# Side-chain replacements in an antibody Fv against an AsnC family regulator

The target, an AsnC family transcriptional regulator from Rhodobacterales, possibly a single domain of it: MSTCVFVQIRCKPGTTYKVAEEIALREIHSELYSTSGNFDLLMKLYIPSGEDVGKYINDELLQIEGIERSLTTMTYKVF

The starting Fv: VH: QVQLQQSGAEVKKPGESLKISCEASGYSFTSLWIGWVRQMPGKGLEWMGIIQINRLRIRYSPPFQGQVTITADRSITTAYLEWSSLKASDTAMYYCARVGGYEDDDEDDPWGQGTLVTVSS VL: DIQMTQSPDSLAVSLGERATINCESSQTLSFAGSGIEFLAWYQQKPGQPPKLLISWATIRASGVPDRFSGSGSGTSFTLTISSLQAEDVAVYYCQQMFTALRTFGQGTRLEIK

Predicted structure:
Amino acid sequence: MSTCVFVQIRCKPGTTYKVAEEIALREIHSELYSTSGNFDLLMKLYIPSGEDVGKYINDELLQIEGIERSLTTMTYKVF
Amino acid sequence: QVQLQQSGAEVKKPGESLKISCEASGYSFTSLWIGWVRQMPGKGLEWMGIIQINRLRIRYSPPFQGQVTITADRSITTAYLEWSSLKASDTAMYYCARVGGYEDDDEDDPWGQGTLVTVSS
Amino acid sequence: DIQMTQSPDSLAVSLGERATINCESSQTLSFAGSGIEFLAWYQQKPGQPPKLLISWATIRASGVPDRFSGSGSGTSFTLTISSLQAEDVAVYYCQQMFTALRTFGQGTRLEIK
């Protein structure tokens, strides 16, 4: 059973479209949004069963150049 | 700054093997994607597949799956396109292009100069 | 596979007039609510590699003249050349960037009338 997580992504200035393109190339997201405020993108993704969430995010997302920081929100229950 | 240099034109016979190259220079990336594009004489552009050089992550467009092999040598930042047995219908111009990636001052996706492959009896 | 269909296949326009090229995708090229359209336009002149004109449906690449503009969203996109110049004679391609496996439209040949 996969784990649904949301990741807020802050990009270096001028890199948001390139980061979004890299996410699309890696095919890691379920949904991706451009947002305002302290972050530039909001991503919904499903972590494969048996994967460590932190390792998966580090290996797939945090290796993308242009990402300044991220905040992962775990989900436990759908209402 | 960023350049893609392709290997030279090839004239081959049906049944021969061939490996053409695309060397990237001016890069220092953890994530470099190179794609191969075919253009048959008088025809449009067709993506063949892409490879992430550093991770050797490969995706083939369906018509090309099993028809060509895309590989890379990350130590020299070079992607390859290879045929085990060429057909006359493989006669085309082949381009490589950088796909995606981060560059502060470069908004263009660089393309190689093209490699013309001619396969005839 | 995301299929990209351009119209017309060829087009002749007088110098200084407006040229319009359309591109239709078989599915939406944006993530819900993102406002990011994963569509590019390329220009190819004879004997040359393709050159990026427009990325993200509307953003001109560096060095591309202001007469080139892109618009559209969802599945329908348009490239407009507001005042055609002789140097604009080329084949134009749209390309989706929404999936890792990209696809081009079939191309539109633009000529001077």

The site centred on a helix bearing Y17, K18, E21, E22, L25 and R26, flanked by loops, a strand at L32–S34 and a second helix carrying E60 and Q63. It offered many carboxylates among hydrophobic patches. All structures and binding outcomes here were computed, not measured.

Binder residues are marked HC (heavy chain) or LC (light chain) and numbered sequentially along each chain; unmarked residues are the target's. Each design was built on and compared with the current lead, initially the starting Fv.

## HC S28G + LC F31L + LC I36P

HC S28 had no steady contact, LC F31 lay against L32, and LC I36 against Y17. The prediction flagged little change in affinity, and the lead stayed. The glycine made no contact, while leucine and proline kept the same partners, suggesting that both patches accepted other nonpolar shapes.

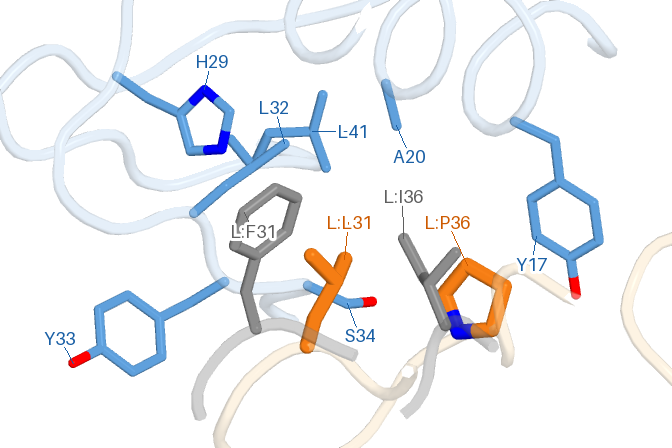
LC F31L and LC I36P near Y17 and L32, with old side chains gray, new ones orange and target residues blue. Only one of the repeated predictions is pictured each time, with dashes for its possible hydrogen bonds; the discussion ignores those that don't recur across predictions.

## HC S31G + HC Y102W

HC S31 hydrogen-bonded to E22, and HC Y102 grazed E65. The modelled hold was neither tighter nor looser. Tryptophan spread across T15, K18, V19, E22, E65 and G66, but E22 lost its bonds from both HC S31 and HC W33. Gain and loss may have cancelled.

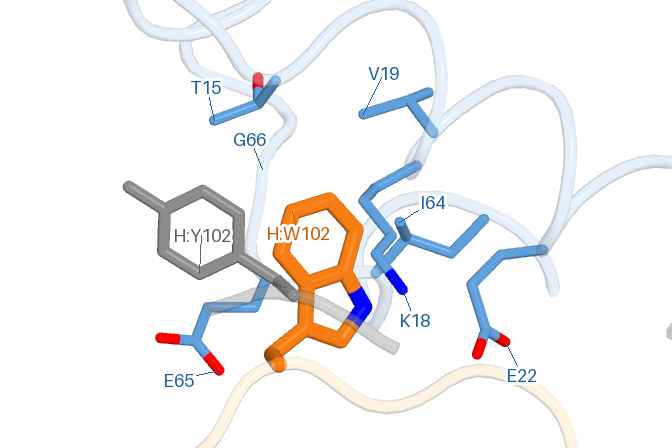
HC Y102W with T15, K18, V19, E22 and E65.

## HC D108E + HC D109G + LC S34T

Neither aspartate had a steady partner, and LC S34 only brushed the target's S34. Predicted binding was preserved, so nothing was carried forward. Threonine's extra methyl added packing against Y33 and S34, and the glycine touched nothing. HC E108 came close to E21, a like-charge pairing that may have offset any benefit.

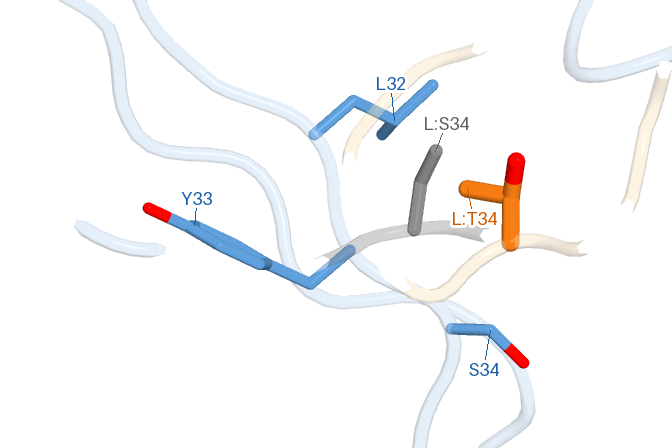
LC S34T beside target L32, Y33 and S34.

## HC T30D + HC Y102R + LC F31N

HC T30 and HC Y102 both skimmed E65, and LC F31 rested on L32. No real affinity change was predicted. The aspartate still skimmed E65, and the arginine scarcely reached K18. Asparagine moved to E31 and Y33, hydrogen-bonding to the latter, while HC R55 lost its bond to the D59 backbone. The contacts seem to have been traded evenly.

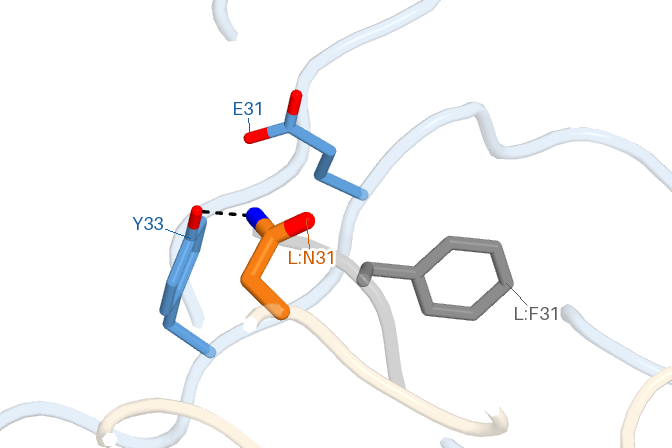
LC F31N with E31 and Y33, the old binder laid onto the new pose.

## HC S28G + HC G101K + LC F31L

HC S28 was free of the target, HC G101 lightly touched K18 and E22, and LC F31 met L32. The computed grip stayed about the same. Lysine lay against K18 and bonded to it through its own backbone, which requires no lysine side chain. Leucine again covered L32, and the starting Fv remained the lead.

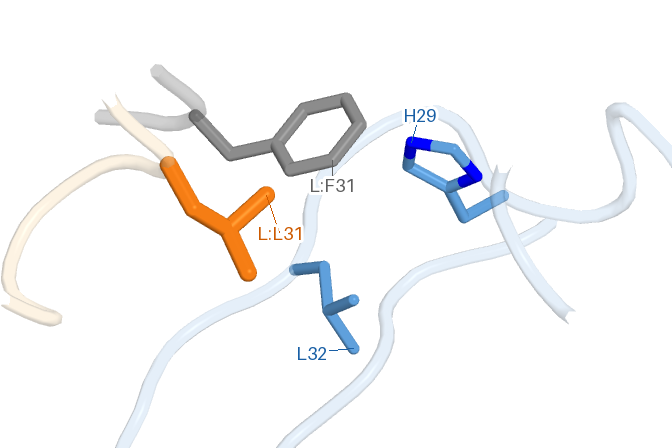
LC F31L beside H29 and L32.

## HC R55K + LC S34T

HC R55 hydrogen-bonded to the D59 backbone, and LC S34 made glancing contact with target S34. Predicted binding was enhanced, and this design became the current lead. Lysine gave up the bond and settled against Q63, while threonine packed on Y33 and S34. Threonine had done the same earlier without a net gain, but in different company, so neither replacement can take sole credit.

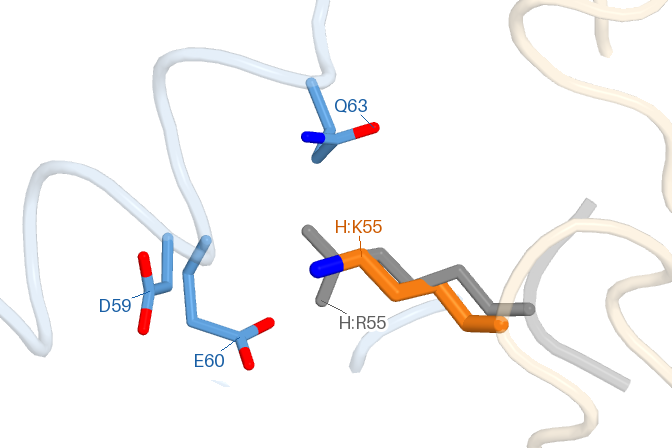
HC R55K with D59, E60 and Q63.

## HC V99A + LC A32K + LC M97R

HC V99 sat on L25, LC A32 sat on Y33, and LC M97 just reached A24. The prediction flagged an affinity gain, and all three replacements were carried forward. Alanine and lysine kept the old partners, arginine only grazed E21 and A24, and HC T30 lost a bond to E65. These contacts do not explain the gain, though added positive charge may have suited the acidic surface.

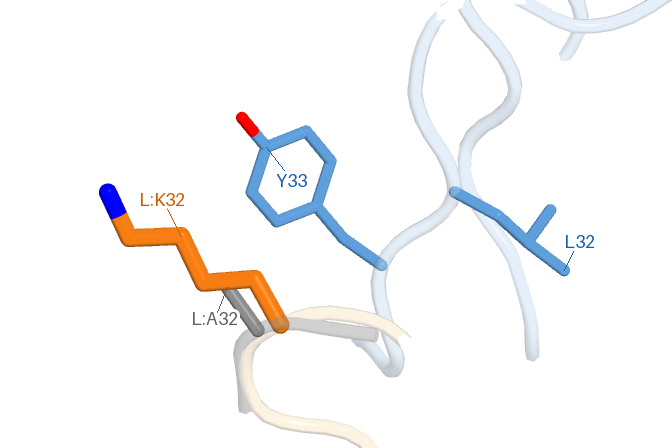
LC A32K beside L32 and Y33.

## HC D104V + HC D105Y + LC A100S

The two aspartates had no lasting contact. LC A100 packed against L25 and E27, with a backbone bond to E27. The modelled hold was tighter, making this the current lead.

HC V104 lay against K12 and E65 and bonded to E65 through its backbone. HC Y105 covered T15 and hydrogen-bonded to the P13 backbone, and the LC S100 hydroxyl added a second bond to E27. Elsewhere, HC S31 took up Q63 as HC K55 left it, HC R59 gained a bond to the L25 backbone, and HC W33 lost its bond to E22. Exchanging idle carboxylates near an acidic target for residues that could pack probably helped, though the serine may have contributed too.

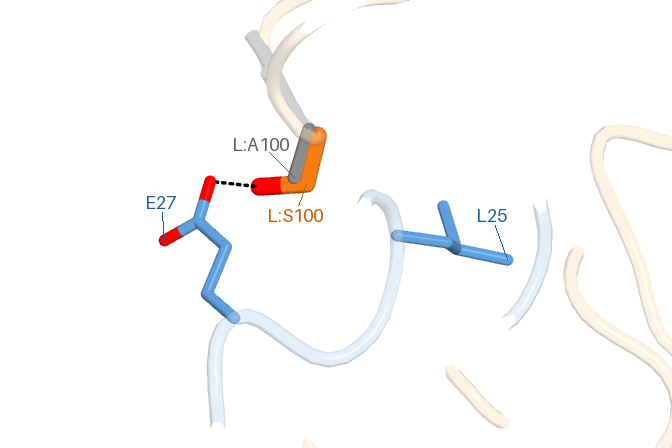
LC A100S with L25 and E27.

## HC Y102T + LC I36L + LC R102I

In the current lead, HC Y102 packed on K18, hydrogen-bonded to E21 and made a backbone bond to E22. LC I36 touched Y17, and LC R102 grazed E21 and L25. Predicted binding was greatly diminished. Threonine kept only the E21 bond, leucine still met Y17, and isoleucine barely reached L25. HC S31 and HC Q52 also let go of Q63. Losing the ring, or the positive charge near E21, could have been responsible.

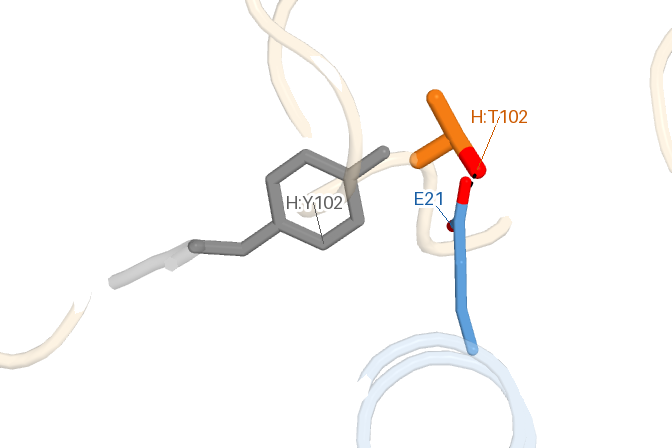
HC Y102T with E21, the old binder laid onto the new pose.

## LC T34N + LC R102D

LC T34 packed against Y33 and S34, while LC R102 lay at the fringe of E21 and L25. A large affinity loss was predicted. Asparagine barely met S34, aspartate had no steady partner, and the same Q63 contacts disappeared. Both designs lacking LC R102 fared badly, hinting that its charge mattered despite its slight contact, although it was never replaced alone.

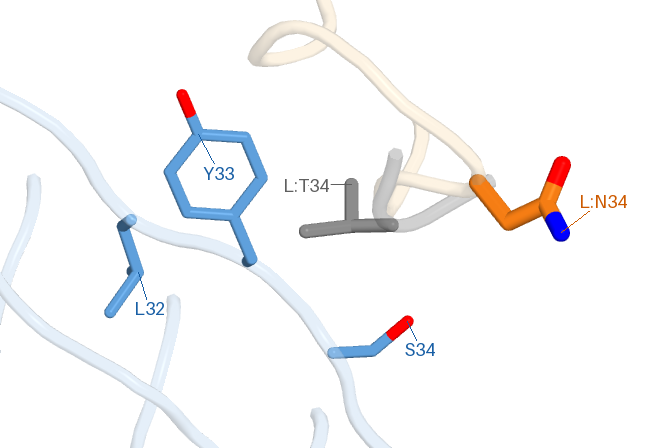
LC T34N beside target L32, Y33 and S34.

## HC R59Y + HC Y105V + HC D106T

HC R59 formed a salt bridge with E27 and bonded to the L25 and R26 backbone. HC Y105 engaged P13 and T15, and the HC D106 backbone bonded to K18. The computed grip was looser. HC Y59 and HC T106 made no steady contact, and valine only brushed T15. Tyrosine could not supply arginine's charge or multiple donors, but all three positions lost contacts and may share the blame.

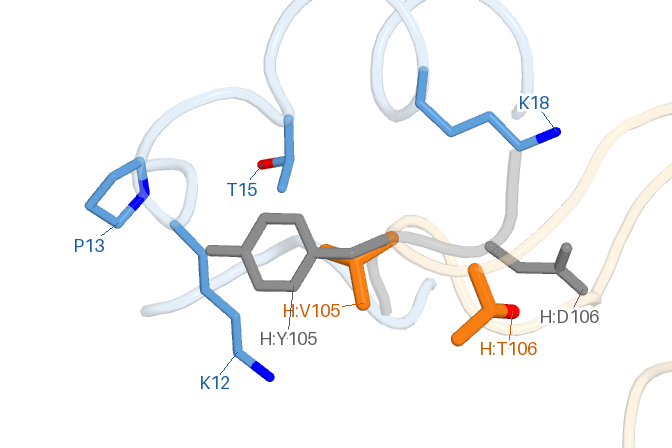
HC Y105V and HC D106T with K12, P13, T15 and K18.

## HC R57T + LC F31M + LC T34H

HC R57 paired with E60, LC F31 lay on A24, H29 and L32, and LC T34 on Y33 and S34. Predicted binding was preserved, and the lead stood. Threonine lost the salt bridge, methionine stretched across L32, Y33, S34 and L41, and histidine made a backbone bond to S34. LC K32 also gained a salt bridge with E31. Either the E60 pairing was dispensable or these additions made up for it.

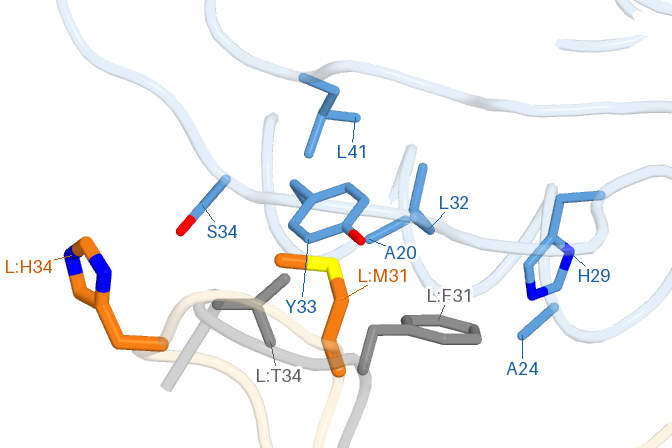
LC F31M and LC T34H with A24, H29, L32, Y33, S34 and L41.

## HC G100D + LC S100R

HC G100 skimmed E22 and L25, while LC S100 touched L25 and bonded twice to E27. The prediction flagged a steep drop in affinity. Aspartate gained nothing and put a negative charge near E22. Arginine bonded to the L25 and R26 backbone, but the hydroxyl bond to E27 was gone and HC R59 lost its bond to L25. The two arginines may have competed for the same carbonyl.

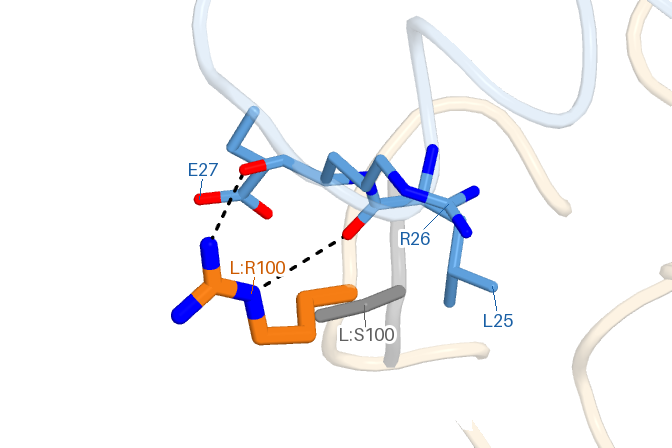
LC S100R with L25, R26 and E27.

## HC E103D + LC G33A + LC R97I

HC E103 grazed E65 and LC G33 grazed S34, while LC R97 by now formed a salt bridge with E21. The modelled hold weakened. Aspartate made no steady contact, alanine still grazed S34, and isoleucine only brushed A24. The lost salt bridge was the likeliest cause, though contacts with Q63 and E22 also shifted.

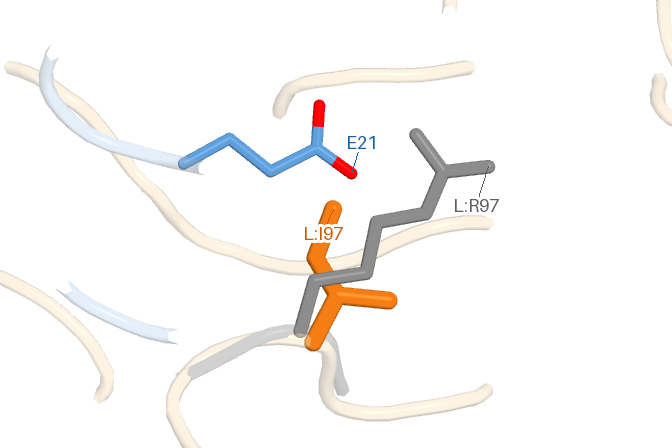
LC R97I with E21.

## HC S31N + HC Y105V + LC I36L

HC S31 bonded to R26 and touched Q63, HC Y105 spanned P13 and T15, and LC I36 met Y17. Predicted binding was diminished. Asparagine bonded to R26 and the Q63 backbone, and leucine stayed on Y17. Valine, however, made no steady contact, and the neighbouring HC Y102 and HC V104 lost their backbone bonds. The tyrosine at HC 105 may have been steadying this whole stretch of CDR-H3.

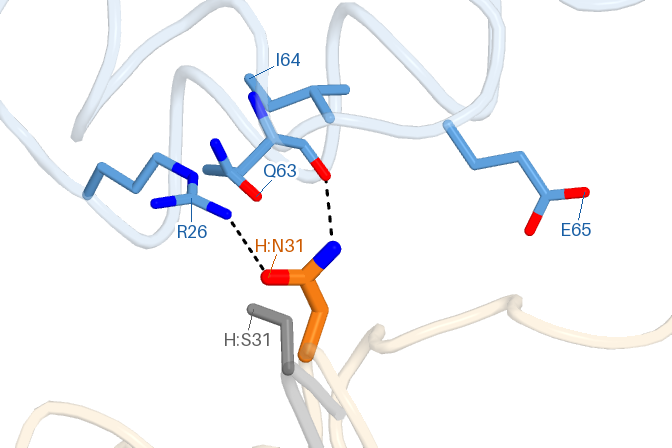
HC S31N with R26, Q63, I64 and E65.

## HC Y105F + LC F31L + LC S100D

HC Y105 bonded to the P13 backbone, LC F31 covered A24, H29 and L32, and LC S100 held E27. A severe affinity loss was predicted, with the Fv in a different pose. Phenylalanine now met Y17, leucine met F6, L42 and T73, and aspartate met Y46. Since LC F31L had been tolerated earlier, the likelier causes were the missing tyrosine hydroxyl or a carboxylate that would have faced E27.

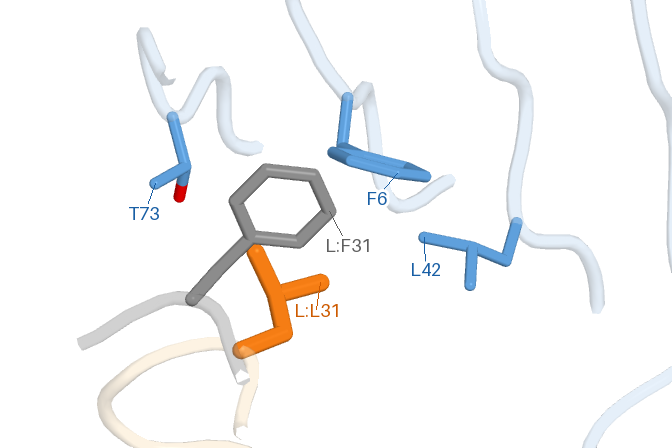
LC F31L with F6, L42 and T73, the old binder laid onto the new pose.

## HC A99L + HC Y102R + LC F38S

HC A99 barely met L25, HC Y102 engaged K18, E21 and E22, and LC F38 covered A20 and E21. The computed grip was much looser. Leucine packed on L25, and both HC R102 and LC R102 formed salt bridges with E21, but serine touched nothing. The new ion pairs apparently could not make up for two lost rings. HC Y102R had been tolerated earlier, when that tyrosine was hardly engaged.

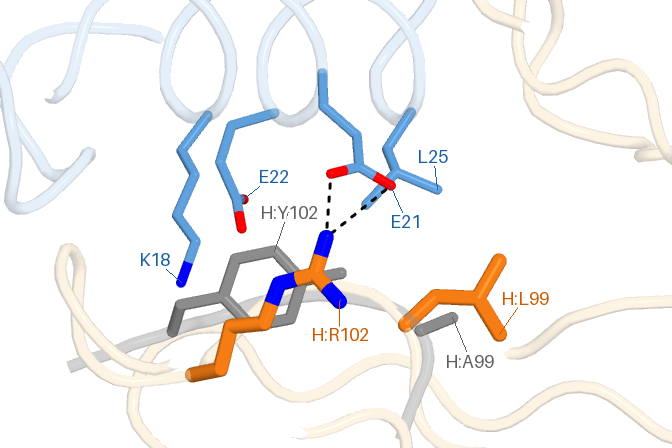
HC Y102R and HC A99L with K18, E21, E22 and L25.

## The final design and what the target favored

The best design was the one completed by HC D104V + HC D105Y + LC A100S, which also carried HC R55K + HC V99A + LC A32K + LC S34T + LC M97R. Its predicted binding was far better than that of the starting Fv, with moderate confidence in the modelled interface.

Its sequence: VH: QVQLQQSGAEVKKPGESLKISCEASGYSFTSLWIGWVRQMPGKGLEWMGIIQINKLRIRYSPPFQGQVTITADRSITTAYLEWSSLKASDTAMYYCARAGGYEVYDEDDPWGQGTLVTVSS VL: DIQMTQSPDSLAVSLGERATINCESSQTLSFKGTGIEFLAWYQQKPGQPPKLLISWATIRASGVPDRFSGSGSGTSFTLTISSLQAEDVAVYYCQQRFTSLRTFGQGTRLEIK

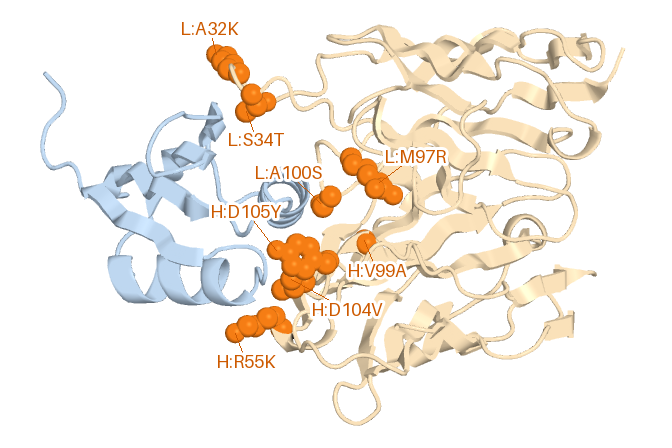
The final complex, with the target pale blue, the binder pale orange and side chains that differ from the start as orange spheres.

Because replacements always came in groups, preferences at single positions are inferences. The predictions favored aromatic cover over the central helix: HC Y102 on K18, HC W33 on L25 and R26, and LC F38 and LC W56 around Y17, A20 and E21. They also favored positive charge facing the glutamates, with LC R97 at E21, HC R59 at E27 and probably LC R102 close by.

At the flanking loops, the predictions favored a nonpolar residue at HC 104 against K12 and E65, tyrosine at HC 105 to reach the P13 backbone, and a small hydroxyl at LC 100 for E27. HC S31 and HC Q52 held Q63, contacts that often vanished in the poorer designs. LC 31 accepted varied side chains, and HC R57 appeared replaceable.

The changes to avoid, on these predictions, were new carboxylates near E21, E22 or E27, a bulky residue at LC 100, and removal of the engaged rings or the arginines around the central helix.